Designing a minibinder against a DUF6883 domain-containing protein

The target is a DUF6883 domain-containing protein from Cytophagales.

Target sequence: MHLPNFSNAYIDLKKLSEYCLNDDHPIGKYKARLFKSALNISKEHATILKNEILRKLPTSEAALGGKDHFGIRYSVNIKIVIFEKEAKVCTAWIIKEGESFPRLTSCYIKK

Starting binder sequence: MSIRELYDQHRRKFRRIVRNRHNPSAGIDFQYLESQLESLQEAAEEQGEPERLKRMIAILLMMTEIMLVNQ

The predicted pose of the binder on its target:
């Protein structure tokens, strides 16, 4: 299956630039180091990562995680190629109760 | 279900995933839990929950993310 309504998927750029690509974030720095080592990207490349995730959604297999109090959750593992480096980016999404589009909740590099 | 009850449920789930952290599914389970805790944190802020409960949620989220990146 594909991520439902992937053409309207929403990524808050701050979740990338201020957290998972931010080597100075007290918690996100552990994710940021993996992104740097695997794809040679940092917080200044947040838009590149966002656009690559969105571009790959139509051709990436999605898995239903389940429904809970806040909505329906999905995961999408995406093969990303940036700067001639390839990595598996594991993304998590929610379609919130009362909304119709998926929002990115997290992403990280899986070694 | 209240914010506190959801927190207690997620804390139990965290402990269960940690006990089984060598299973191939552990990374998927931690990421799913991380996604749930992010939503719970947003709800706790929006509903004006006590600072103690908001701090407990933040700590559990931090622990979950540390476990996730170490999978």
């Amino acid at each position: 299956m594909h991520l439902p309504n992937f053409s309207n998927a929403y990524i808050d750029l701050k979740k990338l630039s201020e957290y998972c690509l931010n080597d100075d974030h007290p918690i996100g720095k552990y994710k940021a180091r993996l992104f740097k080592s695997a794809l040679n990207i940092s917080k200044e490349h947040a838009t590149i990562l966002k656009n690559e995730i969105l571009r790959k959604l139509p051709t990436s297999e999605a898995a239903l995680g389940g429904k809970d109090h806040f909505g329906i959750r999905y995961s999408v593992n995406i093969k990303i190629v940036i700067f001639e480096k390839e990595a598996k980016v594991c993304t998590a999404w929610i379609i919130k109760e009362g909304e119709s589009f998926p929002r990115l909740t997290s992403c990280y590099i899986k070694k | 279900m209240s914010i506190r009850e959801l927190y207690d449920q997620h804390r139990r789930k965290f402990r269960r995933i940690v006990r089984n952290r060598h299973n191939p599914s552990a990374g998927i389970d931690f990421q799913y839990l991380e996604s749930q805790l992010e939503s719970l944190q947003e709800a706790a802020e929006e509903q004006g929950e006590p600072e103690r409960l908001k701090r407990m949620i933040a700590i559990l989220l931090m622990m979950t993310e540390i476990m996730l990146v170490n999978q």

Nothing here has been measured: the structures and the effects of the edits are all computed predictions.

Following L to K at position 6, Y to W at position 32 and E to Q at position 34, the binder is predicted to bind much more weakly. In the starting design, L6 rests against target H69 and F70, Y32 against target G65 and R73, and E34 forms a salt bridge with target K31 and a hydrogen bond to target S106. The candidate cannot be placed reliably on the target, so I can't say which change matters. The start remains the parent sequence.

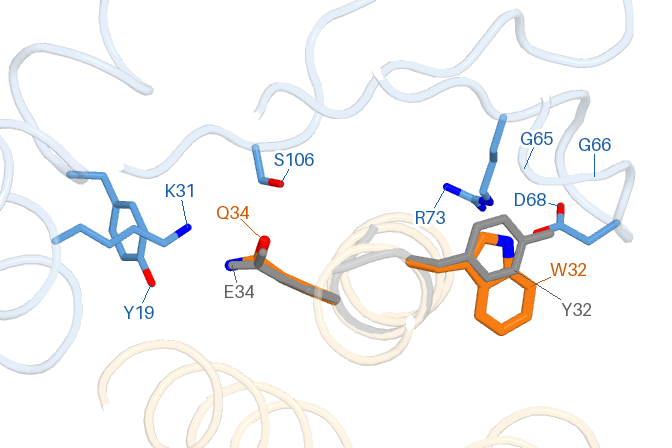
Y to W at position 32 and E to Q at position 34, overlaid on the parent's pose near target K31, G65, R73 and S106, with old side chains gray, new ones orange and target residues blue. Only one of the repeated predictions is pictured each time, with dashes for its possible hydrogen bonds; the description keeps to bonds found in a majority of the models.

If I had to sum up the prediction for Q to Y at position 31, it'd be far worse. Binder Q31, on helix 2, lies against target C90, A92 and Y108 and hydrogen-bonds to the C90 backbone. Tyrosine bonds to the backbone of target T91 and A92 instead, while binder Y32 loses target R73 and binder E65 stops packing against target Y19. Perhaps making room for it displaces the rest of the binder.

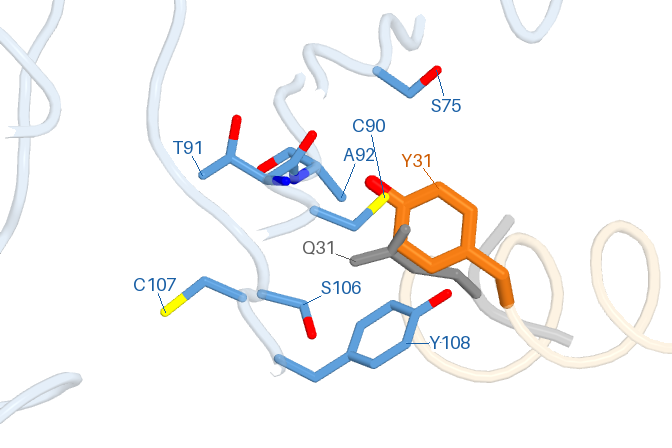
Q to Y at position 31, among target S75, C90, T91, A92 and Y108.

Q to F at position 31 probably improves binding, going by the model. The ring gives up the hydrogen bond but extends its packing to target T91, S106 and C107, and binder Y32 gains hydrogen bonding and packing with target S75. Since tyrosine differs only by its hydroxyl, I infer that this pocket suits an aromatic ring but accommodates that extra group poorly. This candidate becomes the parent sequence.

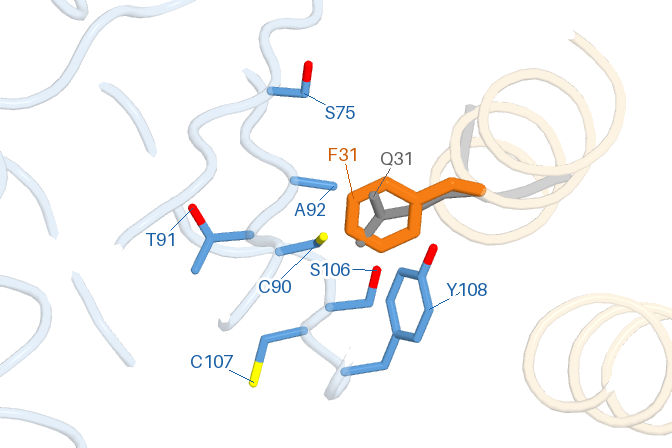
Q to F at position 31, among target C90, T91, A92, S106, C107 and Y108.

For S to T at position 35, Q to E at position 36 and E to Y at position 65, the predicted effect is strongly unfavorable. Binder S35 hydrogen-bonds through its side chain to target R73 and T105, and threonine keeps only the backbone bond to R73. Binder E36 puts a negative charge beside target D68, formerly a hydrogen-bond partner. On helix 3, binder Y65 gives up a hydrogen bond to target Y19 and a salt bridge to target K31. Any of these could contribute.

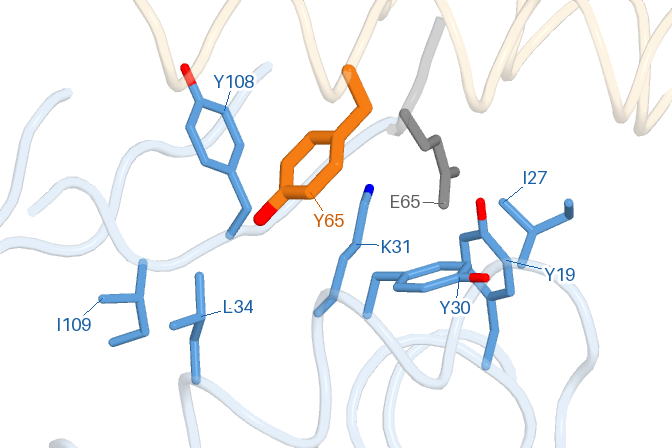
E to Y at position 65, near target Y19, I27, Y30, K31 and Y108.

The candidate with N to S at position 23 is expected to bind about as well as the parent sequence. This position is in a binder loop, where neither side chain keeps up any contact with the target. The edit is not carried forward.

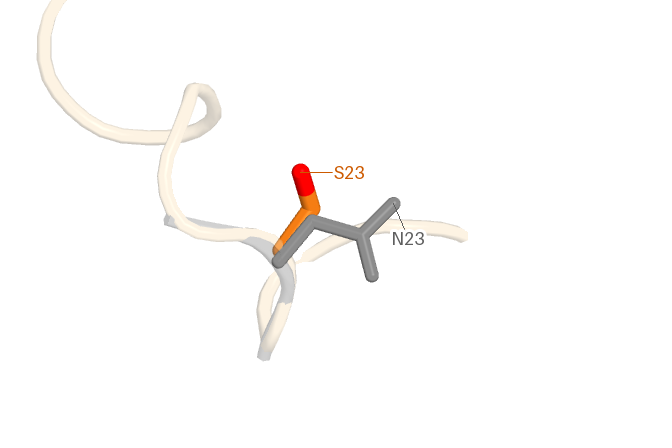
N to S at position 23, with no target residue near enough to draw.

Taking E to L at position 34, S to Y at position 35 and L to W at position 68 together, the computed call is strongly unfavorable. Binder E34 and S35 make polar contacts with target K31, R73, T105 and S106, and binder L68 leans on target Y108. Removing a charge and adding so much bulk could disrupt that fit, but there is no trustworthy placement to inspect.

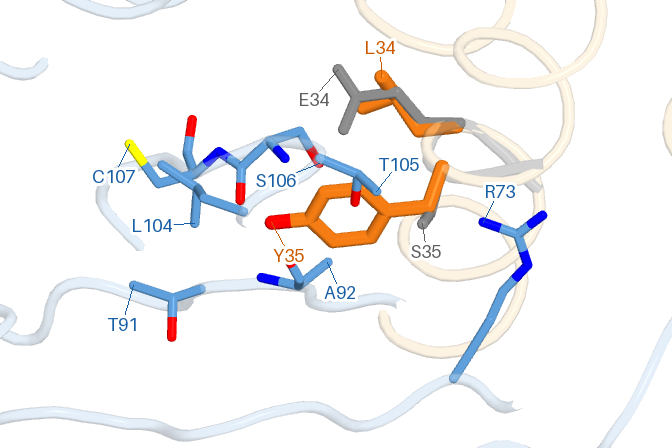
S to Y at position 35 and E to L at position 34, overlaid on the parent's pose near target R73, A92, T105 and S106.

Following S to I at position 35 alone, predicted binding is much weaker. The serine's hydrogen bonds to target R73 and T105 disappear, and isoleucine only grazes those residues. Over on helix 1, binder L6 also loses target H69 and F70. This spot seems to need a small polar side chain that lets helix 2 sit close.

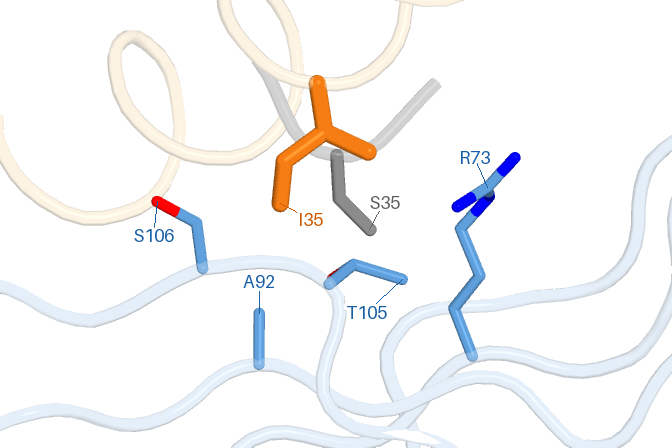
S to I at position 35, beside target R73, A92, T105 and S106.

In a word, the prediction for Y to V at position 32 is worse. The binder's tyrosine lies across target G65, R73 and S75 and hydrogen-bonds to the side chain and backbone of S75. Valine makes no lasting contact, presumably because it is too short to reach that strand surface.

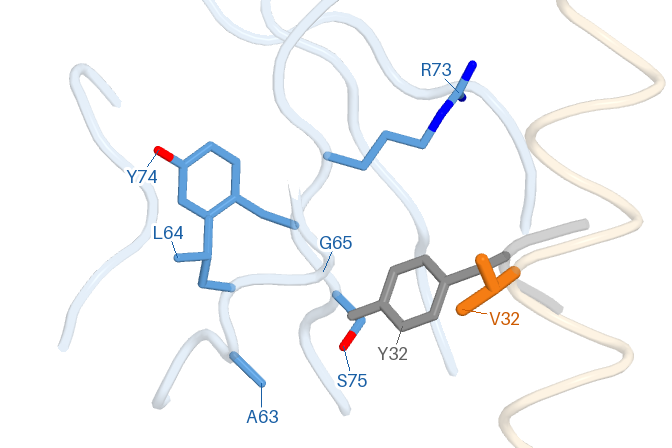
Y to V at position 32, facing target G65, R73, Y74 and S75.

M to T at position 1 with E to L at position 65 probably makes little difference to binding, as modelled. Either residue at the binder's tip just brushes target H69. Binder L65 trades polar bonds to target Y19 and K31 for packing against target I27, Y30 and K31, while binder E38 takes up bonds to the vacated partners, which may compensate. The parent sequence stands.

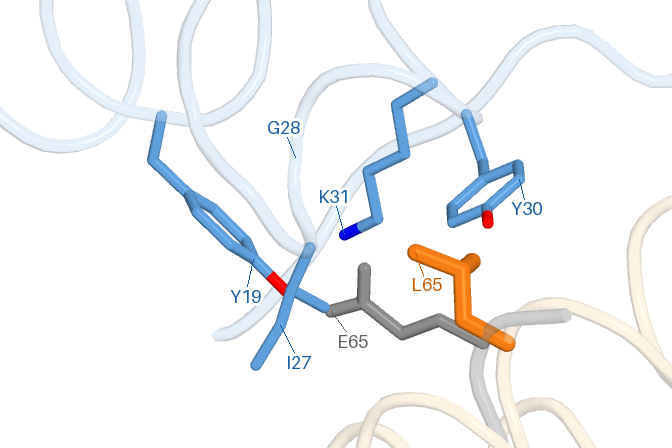
E to L at position 65, near target Y19, I27, Y30 and K31.

For S to T at position 35 with E to Y at position 38, the forecast is strongly unfavorable. Binder Y38 exchanges a salt bridge with target K15 for hydrogen bonds to target Y19 and K31 and some new packing. Binder T35 again lacks the serine's side-chain hydrogen bonds, and binder L40 comes off target F70. Given the isoleucine result I suspect position 35, though this candidate doesn't separate the edits.

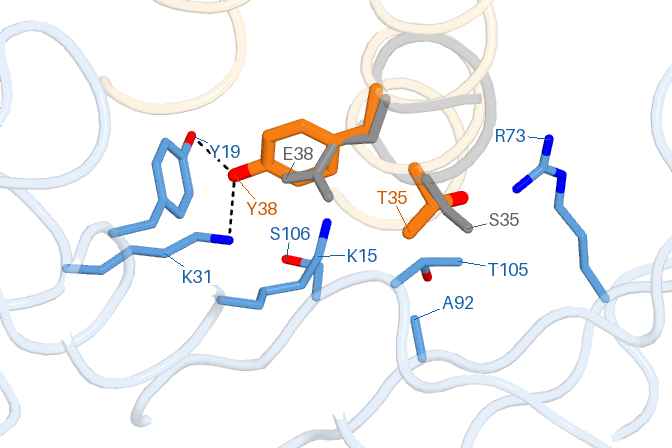
S to T at position 35 and E to Y at position 38, with target K15, Y19, K31, R73 and T105.

The candidate with Y to N at position 32, Q to K at position 36 and E to L at position 38 is predicted to bind better. Binder L38 packs against target Y19 in place of the salt bridge to target K15. Binder K36 stays against target R73 and loses the hydrogen bond to target D68, though its charge may suit that acidic neighbor. Binder N32 loses the tyrosine's contacts, as valine did, so my guess is that the other edits outweigh a cost there. All three enter the parent sequence.

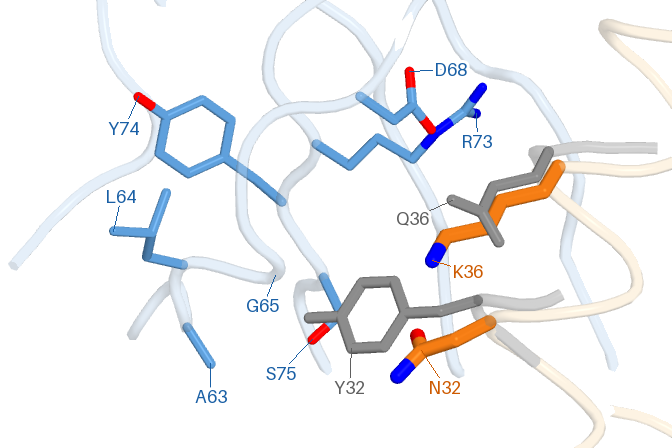
Y to N at position 32 and Q to K at position 36, near target G65, D68, R73 and S75.

On L to F at position 68, the computed call is unfavorable. Both side chains reach from helix 3 to target Y108, so the ring finds no new partner. Meanwhile binder F31 loses target C107, and the side chains of binder E34 and S35 lose hydrogen bonds to target S106 and R73, respectively. The extra bulk may be nudging helix 2 out of place.

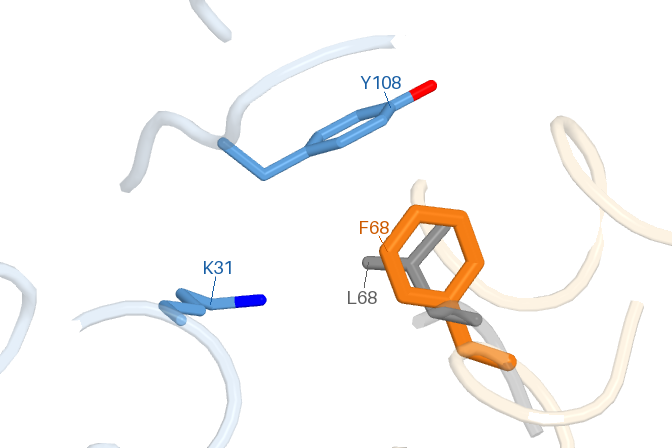
L to F at position 68, beside target K31 and Y108.

Following S to N at position 35 and E to K at position 65, the binder is expected to bind far more weakly. Asparagine is larger than the serine facing target R73 and T105, and lysine reverses the charge that paired with target K31. Both are plausible liabilities, but the model settles on no dependable complex in which to check.

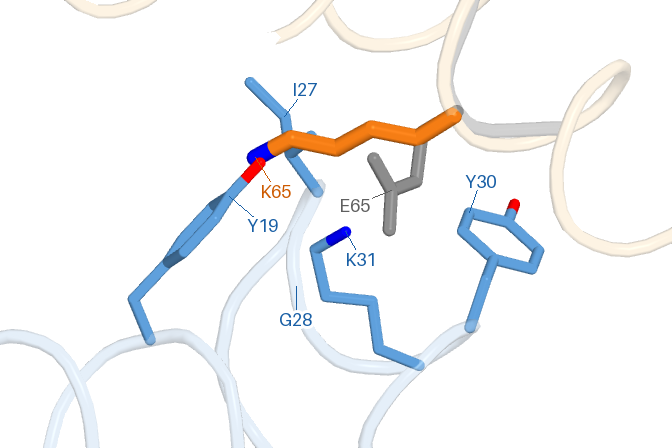
E to K at position 65, overlaid on the parent's pose near target Y19, I27, Y30 and K31.

If I had to sum up E to L at position 34, E to A at position 42 and L to I at position 61, the prediction would be far worse. Binder L34 cannot make the glutamate's polar bonds to target Y19, K31 and S106. Binder A42 touches target F70 rather than pairing with target K96, and binder I61 drops the contact with target I27. The whole binder shifts, pulling its L6 off target H69 and F70. The lost salt bridges may have helped hold it in register.

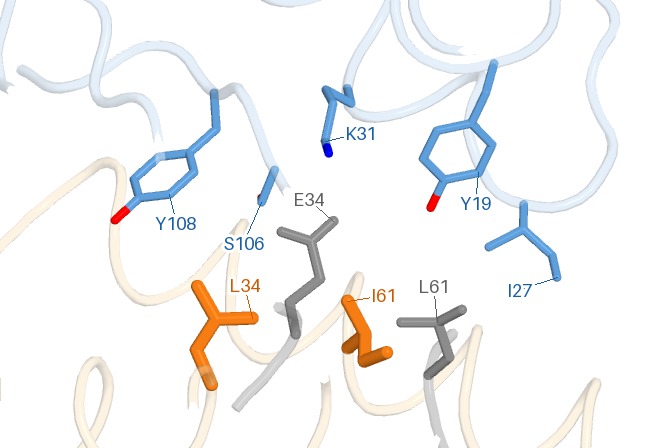
E to L at position 34 and L to I at position 61, with target Y19, I27, K31, S106 and Y108.

S to Y at position 39 probably impairs binding severely, according to the model. The binder's serine sits against target F70 and hydrogen-bonds to target R73. Tyrosine reaches on to target I94 and K96 but forfeits that bond, and the backbone of binder S35 loses R73 as well. The added packing apparently cannot repay the disturbance around the arginine.

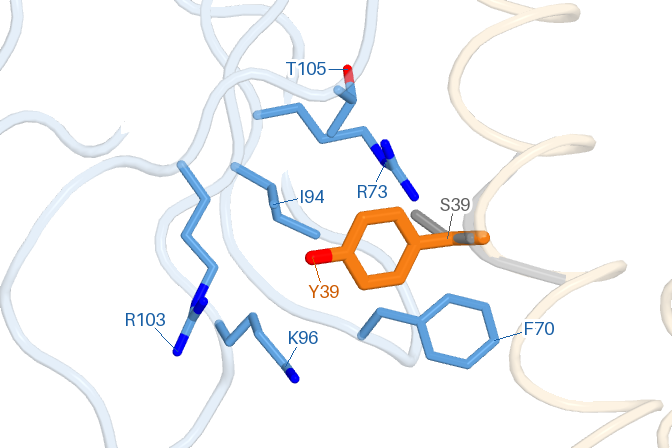
S to Y at position 39, among target F70, R73, I94 and K96.

For N to Y at position 32 with E to V at position 65, the predicted effect is favorable. Where asparagine had no stable partner, the restored tyrosine lies along target G65, R73, Y74 and S75, hydrogen-bonding to the backbone of target A63, G65 and S75 and to the S75 side chain. Binder V65 loses the salt bridge but still packs against target I27 and K31. The earlier valine result at position 32 points to the tyrosine, although neither edit is isolated here. Both join the parent sequence.

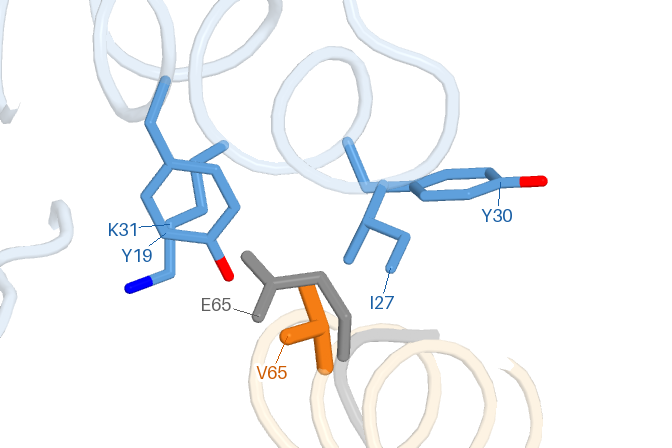
E to V at position 65, near target Y19, I27, Y30 and K31.

The candidate with D to R at position 29 and K to R at position 36 is predicted to bind about as well as the parent sequence. Binder position 29 has no consistent target partner either way. Binder R36 adds a salt bridge with target D68 but brings its charge close to target R73, and the effects may cancel. Neither edit is kept.

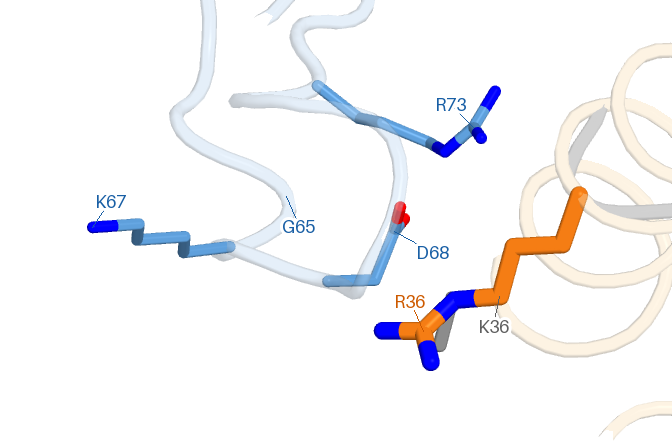
K to R at position 36, near target G65, K67, D68 and R73.

The best design overall carries Q to F at position 31, Q to K at position 36, E to L at position 38 and E to V at position 65. It is predicted to bind far better than the start, with a confidently modelled interface.

Its sequence: MSIRELYDQHRRKFRRIVRNRHNPSAGIDFFYLESKLLSLQEAAEEQGEPERLKRMIAILLMMTVIMLVNQ

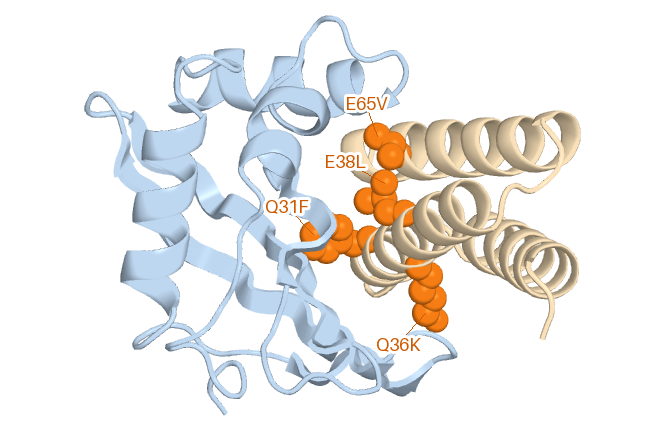
The whole final complex, with the target pale blue, the binder pale orange and the side chains that differ from the start as orange spheres.

The predictions favor a binder whose helix 2 carries the interface. They prefer phenylalanine at position 31, in the pocket around target C90, A92 and Y108, and tyrosine at position 32, where it can both pack and hydrogen-bond along the target strands. They favor serines at positions 35 and 39, bonded to target R73. Glutamate at position 34, paired with target K31, looks worth keeping, and lysine at 36 with leucine at 38 does well, though these positions were only changed alongside others. Around that center, binder L6, L40 and A43 cover target F70, and helix 3 lays aliphatic side chains against target I27, Y30, K31 and Y108. Position 65 does not appear to need its charge, and position 68 does better with leucine than phenylalanine.

The predictions argue against tyrosine at position 31, shortening position 32 with no other change, and bulk at 35 or 39. More tentatively, they disfavor an acid beside target D68 or a base facing target K31. Against this target, a larger side chain that gains contacts of its own often fares worse when the contacts around target R73 are lost in exchange.